Editing a minibinder against a PD-(D/E)XK nuclease superfamily protein

The target is a PD-(D/E)XK nuclease superfamily protein from the Terrabacteria group, possibly a single domain of it.

Target sequence: MIAPTWLTPEGELNLAALLTAFLKFWRQQVEPLLGSTGYHEIAPHIVLMAFLRRVINGGGVLEREYAIGSDRMDLCLSYKDVILGIELKVWRDKKRDPQADGIEQLESYLGRLGLDFGWLFIFDRRKNALPMEERLSTEVVVTENQYRITVIRA

Starting binder: HDDDDDDDDDDDDDYINKMSDEERKILKKKLKKIFEKYGYDIDEEDLDILVDYRNPNNPKIYVRARFGYDGQPPPNAFEILAEFFKLLRQ

Here is the predicted structure of the unmutated complex.
């Protein structure tokens, strides 16, 4: 049996590989289940946390440190010496793109964790959301305070 | 306030950007050249420099690069963006 693809040969968490695994999981497992009538009822935070629990099963820890309903969460994933700060936002109808708010919120959270990098997930749950090929994306952002943020849109 | 005139929540950007379009275009070309220096050919449309004036007393600058559906950020993407920030500060 093969070691998880998100671990280095030394058994450390490889964040680039974890991101690749998430994008593959989302394309192959989640998007086919998002049929037209059920799209808005799927809770993206539950799906993300279910994916991340595979890291927990390998000895990691996932903590929910802040939540406002299901639309905003601060998560912390730990595995050995690797700590990943995560901000989650859900983009709903009649709301602006949450990226600016999400970056600001993640910066604040990362500062409290003593980190200078993290992931911002934006789950697009608008009725007119773009097709997966245009919606699913990765961006890198550097802020003025030199925080390094990976933005994942799904 | 039931009608579609509440489009402020659906504005194109959350940022109020006071940089001119011509200034942004020049800066995007400079950022693209830094990517090219590291061996990456990235489209200007995937680059942006944003000035967030939602709090006018504390504007915030962000530099971003988008890699799309099947793209993966290069390992030194953050270093490239940070190098660009040094140019902005000159």
């Amino acid at each position: 049996m093969i070691a998880p693809t998100w671990l280095t040969p030394e058994g450390e968490l490889n964040l680039a590989a974890l991101l690749t695994a998430f994008l593959k999981f989302w394309r192959q497992q989640v998007e086919p289940l998002l049929g037209s009538t059920g799209y808005h009822e799927i809770a993206p935070h539950i799906v993300l946390m279910a994916f991340l629990r595979r890291v927990i099963n390998g000895g990691g820890v996932l903590e929910r440190e802040y939540a406002i309903g299901s639309d905003r969460m601060d998560l912390c994933l730990s595995y050995k010496d690797v700590i990943l700060g995560i901000e989650l936002k859900v983009w709903r109808d009649k709301k602006r793109d949450p990226q600016a708010d999400g970056i600001e919120q993640l910066e604040s959270y990362l500062g409290r964790l003593g980190l200078d990098f993290g992931w911002l997930f934006i789950f697009d749950r608008r009725k007119n959301a773009l097709p997966m090929e245009e919606r699913l994306s990765t961006e890198v952002v550097v802020t003025e305070n030199q925080y390094r943020i990976t933005v994942i849109r799904a | 306030h039931d009608d579609d005139d509440d489009d402020d929540d659906d504005d194109d950007d959350d940022y109020i950007n006071k940089m001119s379009d011509e200034e942004r275009k020049i800066l995007k070309k400079k950022l693209k050249k830094i990517f090219e220096k590291y061996g990456y050919d990235i489209d200007e449309e995937d680059l942006d420099i944003l000035v967030d004036y939602r709090n006018p007393n504390n504007p915030k600058i962000y530099v971003r690069a988008r890699f799309g559906y099947d793209g993966q950020p290069p390992p030194n993407a953050f270093e490239i963006l940070a190098e660009f920030f040094k140019l902005l500060r000159q």

Every structure and effect here is a computed prediction, with no experiment to confirm it.

Q: Verdict on Phe78Tyr + Arg89Lys in the starting binder, our first incumbent?

A: Predicted to be detrimental. In the binder's second helix, Tyr78 keeps the packing against target Val140, Arg148 and Ile149, adds Val142 and hydrogen-bonds to Thr150. Position 89 grazes target Glu144 either way. These contacts don't explain the decline.

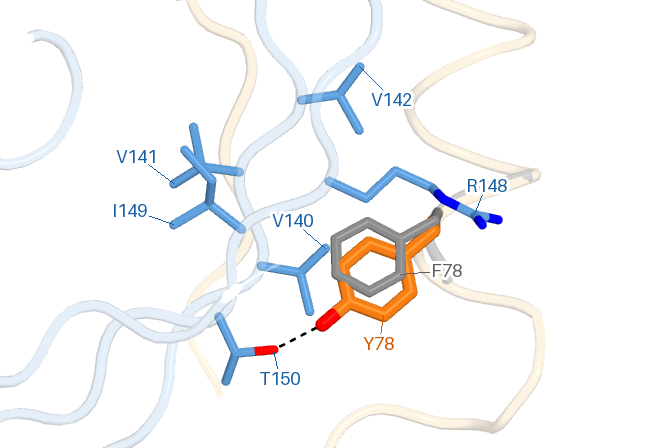
Phe78Tyr near target Val140, Arg148 and Thr150, with the old side chain gray, the new one orange and target residues blue. Each close-up shows one of several predicted models, with close polar atoms joined by dashes; a bond that most other predictions lack is treated as absent in the text.

Q: How would you characterise the effect of Lys60Arg + Phe85Gly?

A: Very unfavourable: predicted binding suffers greatly. On the binder's second strand, Arg60 packs against target Glu104 and moves the salt bridge from there to Glu107. Glycine at helix position 85 gives up the ring that covered target Val142, Thr143 and Glu144, which is the likelier cause.

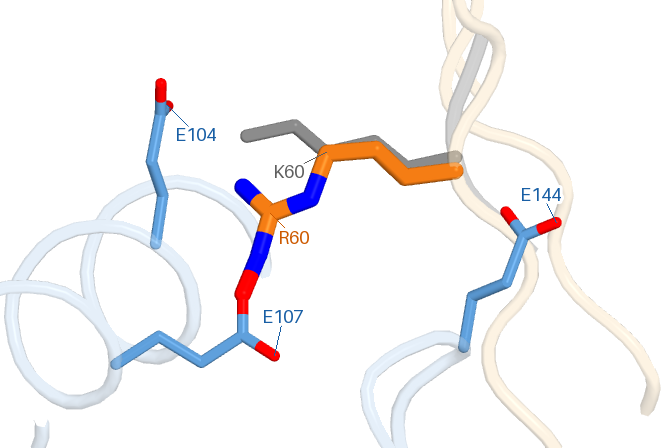
Lys60Arg beside target Glu104 and Glu107.

Q: Does binding get worse or better with Asp10Glu + Arg66Leu?

A: Worse, the prediction says. Loop position 10 has no lasting target contact in either form. On the strand, Leu66 still rests against target Glu139 but cannot donate arginine's hydrogen bond to the Glu134 backbone, a plausible cost.

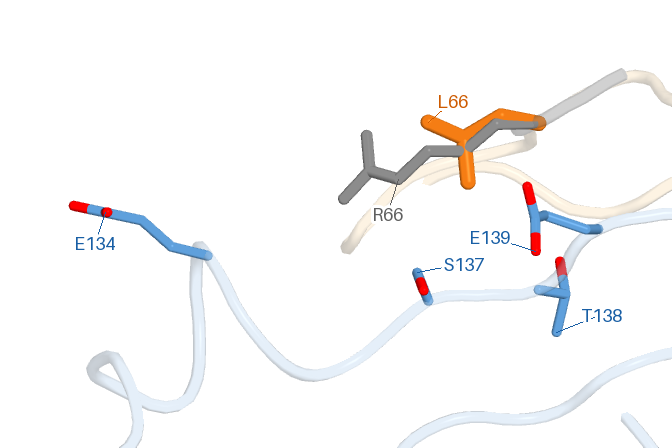
Arg66Leu near target Glu134 and Glu139.

Q: What's the verdict on Arg66Tyr + Leu81Phe?

A: Unfavourable, with weaker predicted binding. Tyr66 loses target Glu134 and Glu139 and only brushes Thr138. In the helix, Leu81 lay across target Val140, Val141 and Val142, whereas Phe81 reaches just Val142. The binder shifts, breaking backbone hydrogen bonds to target Thr138 and Glu144, so one or both rings may fit poorly.

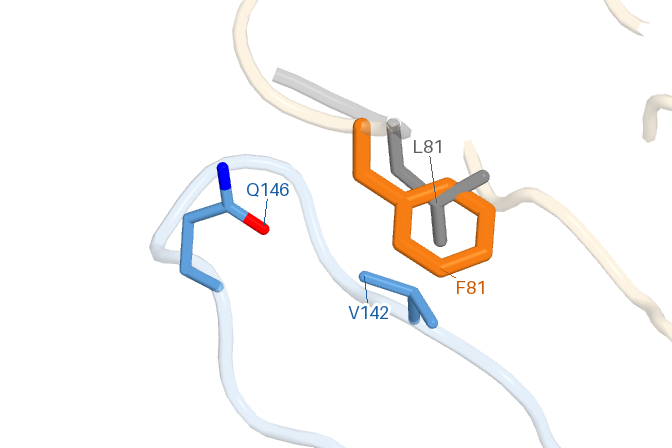
Leu81Phe near target Val142 and Gln146, with the old binder overlaid on the new pose.

Q: Verdict on Asp2Gln + Asp9Pro?

A: Neutral in the prediction, so the incumbent stays. Neither aspartate in the binder's acidic tail held the target steadily. Pro9 skims target Lys94 and binder Asp12 gains a salt bridge to target Arg96, to little apparent effect.

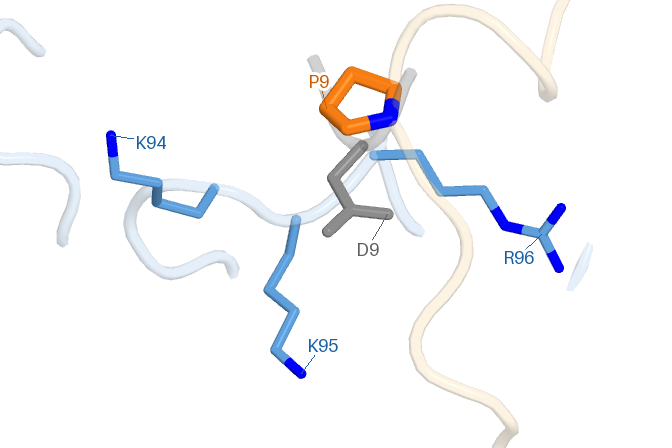
Asp9Pro near target Lys94 and Arg96.

Q: How would you characterise Asp10Asn + Gly68Val?

A: Unfavourable: modelled binding suffers. Asn10 just reaches target Arg96. Gly68, in the loop after the strand, lightly touched target Leu136, Ser137 and Thr138, and valine loses Thr138. The loop may need glycine's flexibility, but such faint contacts settle little.

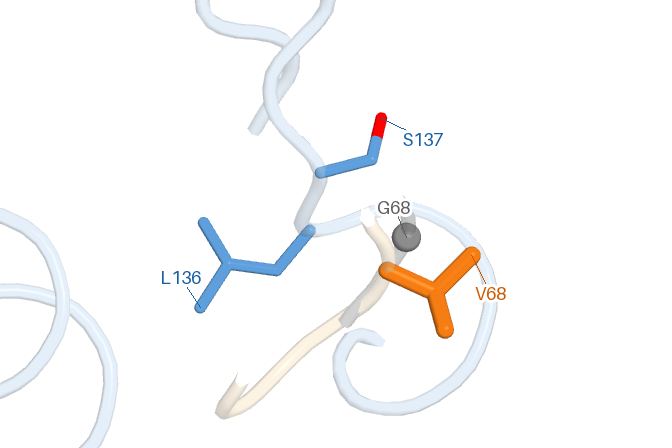
Gly68Val beside target Leu136 and Ser137.

Q: Is binding worse or better with Tyr15Phe + Phe67Ile?

A: Much worse, as computed. Loop position 15 stays against target Ala100. Ile67 keeps the backbone hydrogen bond to target Thr138 but packs there instead of on Val140. Binder Tyr69 also loses its packing on target Met132 and its backbone bond to Leu136, suggesting that a branched side chain at the strand's end unsettles the next loop.

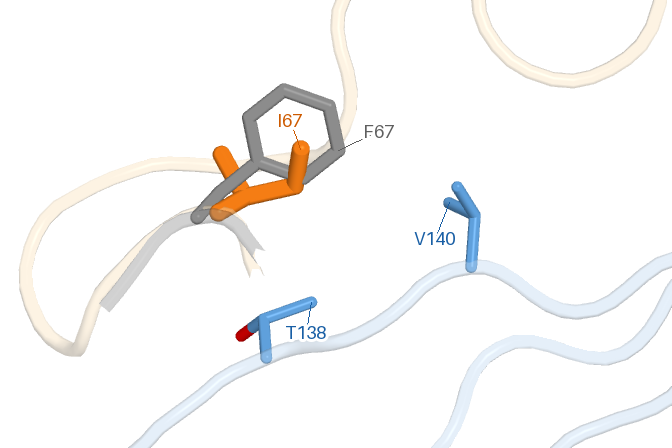
Phe67Ile beside target Thr138 and Val140.

Q: What's the verdict on Glu79Asp?

A: Favourable: predicted binding improves, and this candidate becomes the incumbent. Glu79, in the second helix, had no stable partner, while Asp79 forms a salt bridge with target Arg148. The shorter side chain probably holds the same charge in a more useful place.

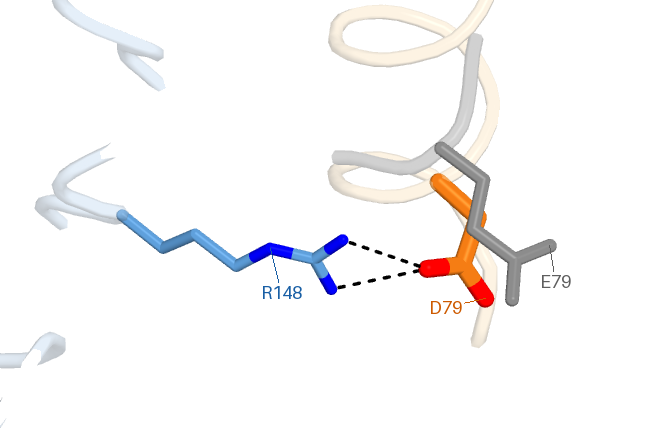
Glu79Asp beside target Arg148.

Q: Verdict on Arg54Met + Leu81Ala?

A: Predicted to be severely detrimental, with no reliable placement of the binder. Methionine cannot make the salt bridges that loop residue Arg54 formed with target Asp101 and Glu104, and alanine offers little to the valines under Leu81. Either loss could be responsible.

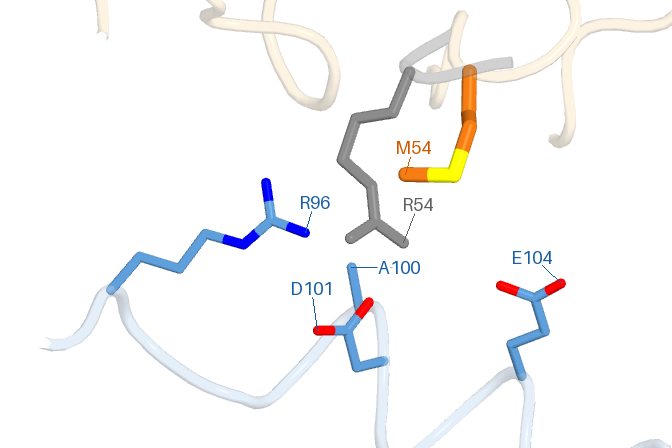
Arg54Met with target Arg96, Asp101 and Glu104.

Q: How would you characterise Phe67Tyr + Ala82Glu?

A: Favourable: binding is expected to improve, and both edits join the incumbent. Tyr67 preserves the backbone bond to target Thr138. Where Ala82 hardly reached the target from the helix, Glu82 packs on target Val142 and forms a salt bridge with Arg148. That looks like the source of the gain, though it isn't tested alone.

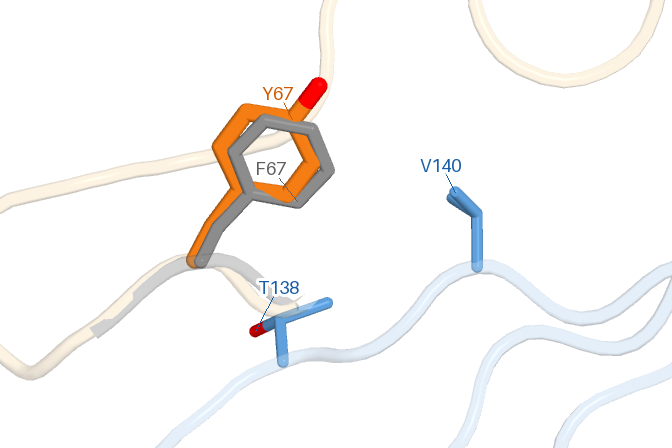
Phe67Tyr beside target Thr138 and Val140.

Q: Does binding get worse or better with Ala65Trp?

A: Far worse in the prediction, which finds no convincing bound arrangement. Ala65 sits within the strand, its backbone hydrogen-bonded to target Val140. Tryptophan is probably too bulky to let the strands meet.

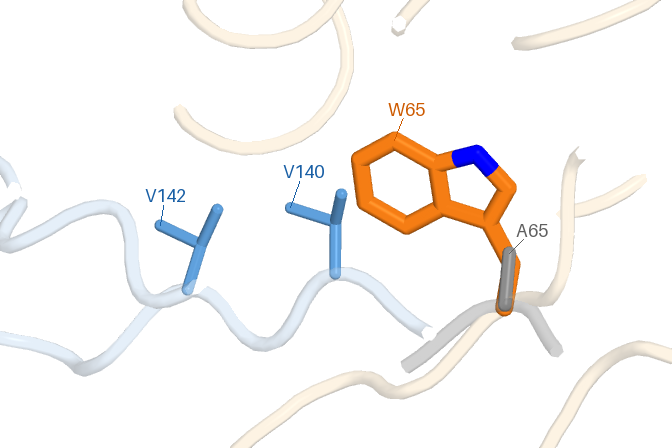
Ala65Trp near target Val140 and Val142.

Q: What's the verdict on Asp13Tyr + Arg54Asn?

A: Unfavourable, with weaker computed binding. Tail position 13 finds no steady partner either way. Asn54 hydrogen-bonds to target Arg96 and Asp101, but gives up the contacts with Ala100 and the salt bridges to Asp101 and Glu104. Positive charge seems to suit this acidic patch despite the target's nearby Arg96.

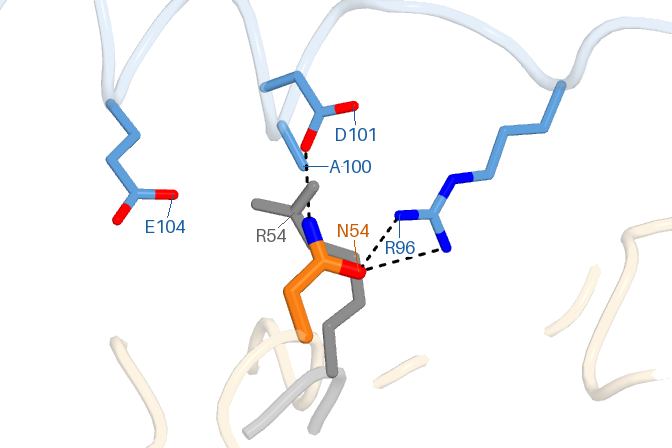
Arg54Asn near target Arg96, Asp101 and Glu104.

Q: Verdict on Lys60Tyr + Arg64Trp?

A: Strongly detrimental as modelled, leaving the binder's position uncertain. Lys60 paired with target Glu104, while Arg64 hydrogen-bonded to target Gln99, paired with Glu139 and packed on Val141. Neutral rings plausibly suit these acidic partners poorly, though the two edits cannot be separated.

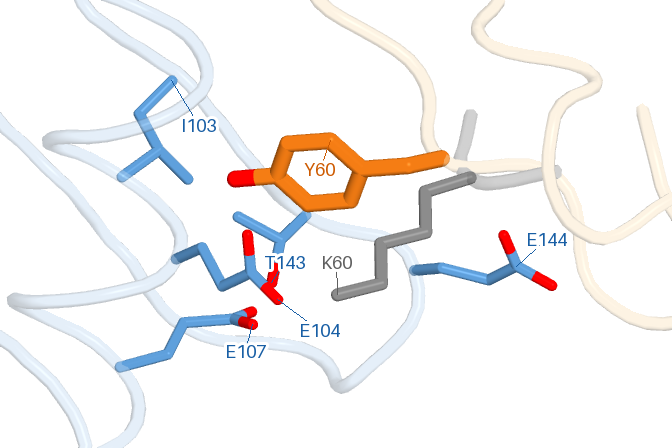
Lys60Tyr near target Glu104 and Glu107, with the variant overlaid on the earlier design's pose.

Q: How would you characterise Asp70Gly?

A: Unfavourable: predicted binding suffers. Asp70 had no lasting target contact, and glycine only grazes target Arg27. However, the backbone of binder Tyr69 loses its hydrogen bond to Arg27, so aspartate may help by keeping this loop in shape.

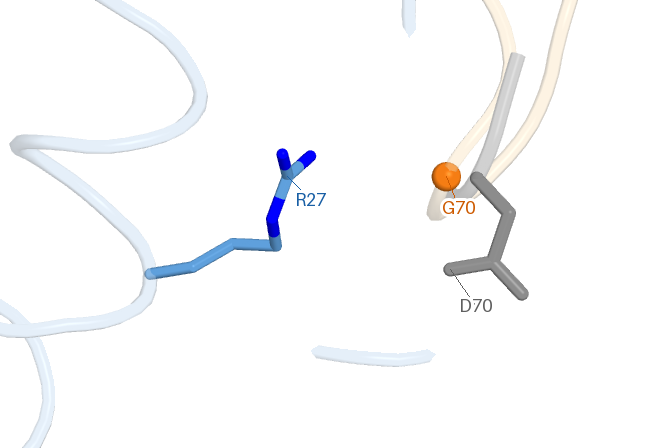
Asp70Gly near target Arg27.

Q: Is binding worse or better with Pro73Gln + Arg89Gln?

A: Much worse, by prediction. Loop residue Pro73 lay on target Thr138 and Val140, and glutamine keeps only Val140. Binder Tyr69 loses its bond to target Arg27 and its packing on Met132, while position 89 remains marginal. Proline's rigidity may be what organises the loop.

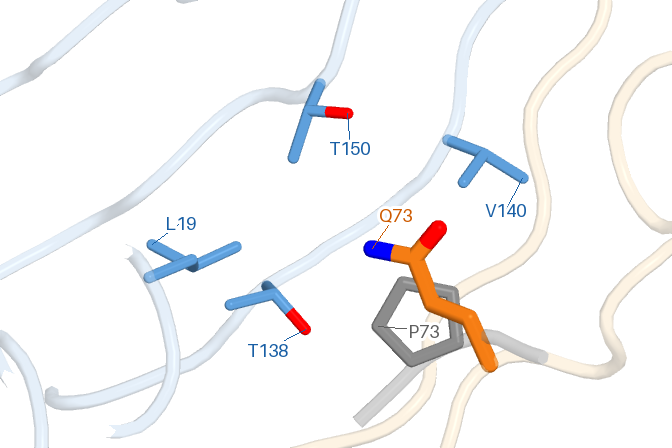
Pro73Gln beside target Thr138 and Val140.

Q: What's the verdict on Tyr69Phe?

A: Very unfavourable, with much weaker predicted binding. The ring still packs on target Arg27, Met132 and Glu133, but Leu136 and the backbone's bond to Arg27 are lost. The binder shifts, and its Pro73 leaves target Thr138. The missing hydroxyl seems to matter for seating the loop, although the contacts don't show how.

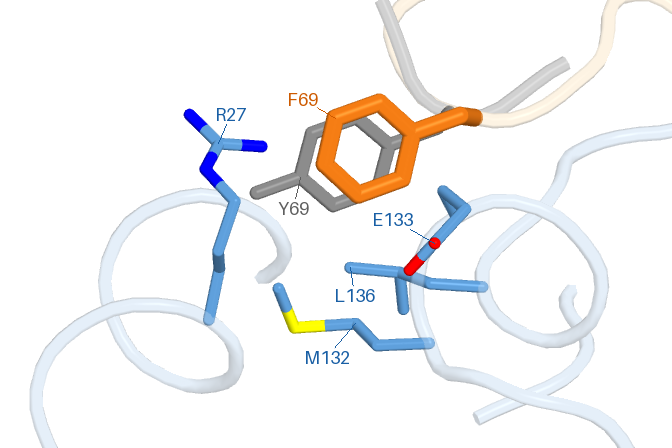
Tyr69Phe among target Arg27, Met132, Glu133 and Leu136.

Q: Verdict on Lys60Arg + Tyr62Trp?

A: Predicted to be beneficial, and both edits are kept. Arg60 packs on target Glu104 without lysine's salt bridge. On the same strand, Trp62 retains tyrosine's packing on target Ile103, Val141 and Thr143, extends to Ala100 and hydrogen-bonds to Gln99. The larger ring probably fills this hydrophobic patch better, though neither edit is isolated.

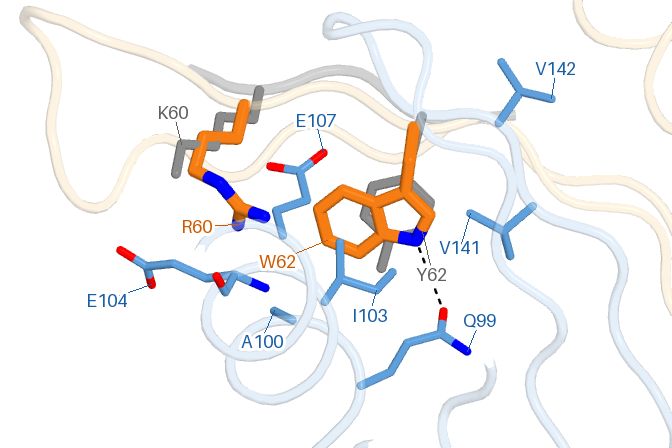
Lys60Arg + Tyr62Trp near target Gln99, Ala100, Ile103, Glu104 and Val141.

This candidate is the best overall and is predicted to bind far better than the start. It carries Lys60Arg + Tyr62Trp + Phe67Tyr + Glu79Asp + Ala82Glu.

Final binder: HDDDDDDDDDDDDDYINKMSDEERKILKKKLKKIFEKYGYDIDEEDLDILVDYRNPNNPRIWVRARYGYDGQPPPNAFDILEEFFKLLRQ

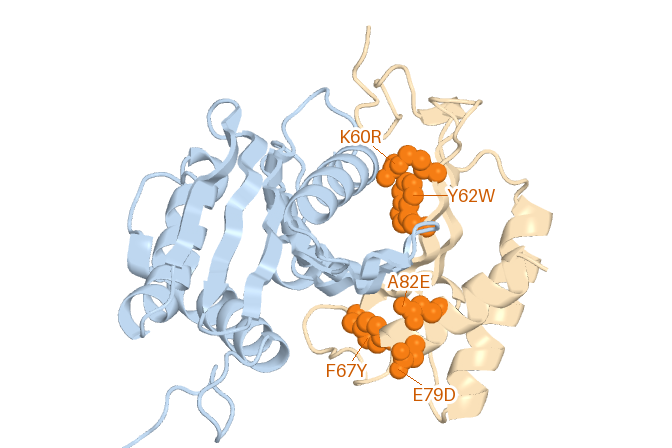
The final complex, with the target pale blue, the binder pale orange and side chains that differ from the start as orange spheres.

The predictions favour a binder strand whose residues 61, 63, 65 and 67 pair backbone to backbone with target Glu144, Val142, Val140 and Thr138. Along it they favour a large aromatic at 62, a small residue at 65 and an aromatic at 67. Positive side chains at binder positions 54, 60, 64 and 66 suit the acidic surface around target Asp101, Glu104 and Glu139.

In the binder's helix, Phe78, Leu81 and Phe85 cover the target's valine-rich strand, while Asp79 and Glu82 meet target Arg148. The connecting loop fares best with Gly68, Tyr69, Asp70 and Pro73. The predictions argue against adding bulk at 65, stripping the helix's hydrophobic side chains, neutralising the basic positions or disturbing that loop, though much of this evidence comes from paired edits.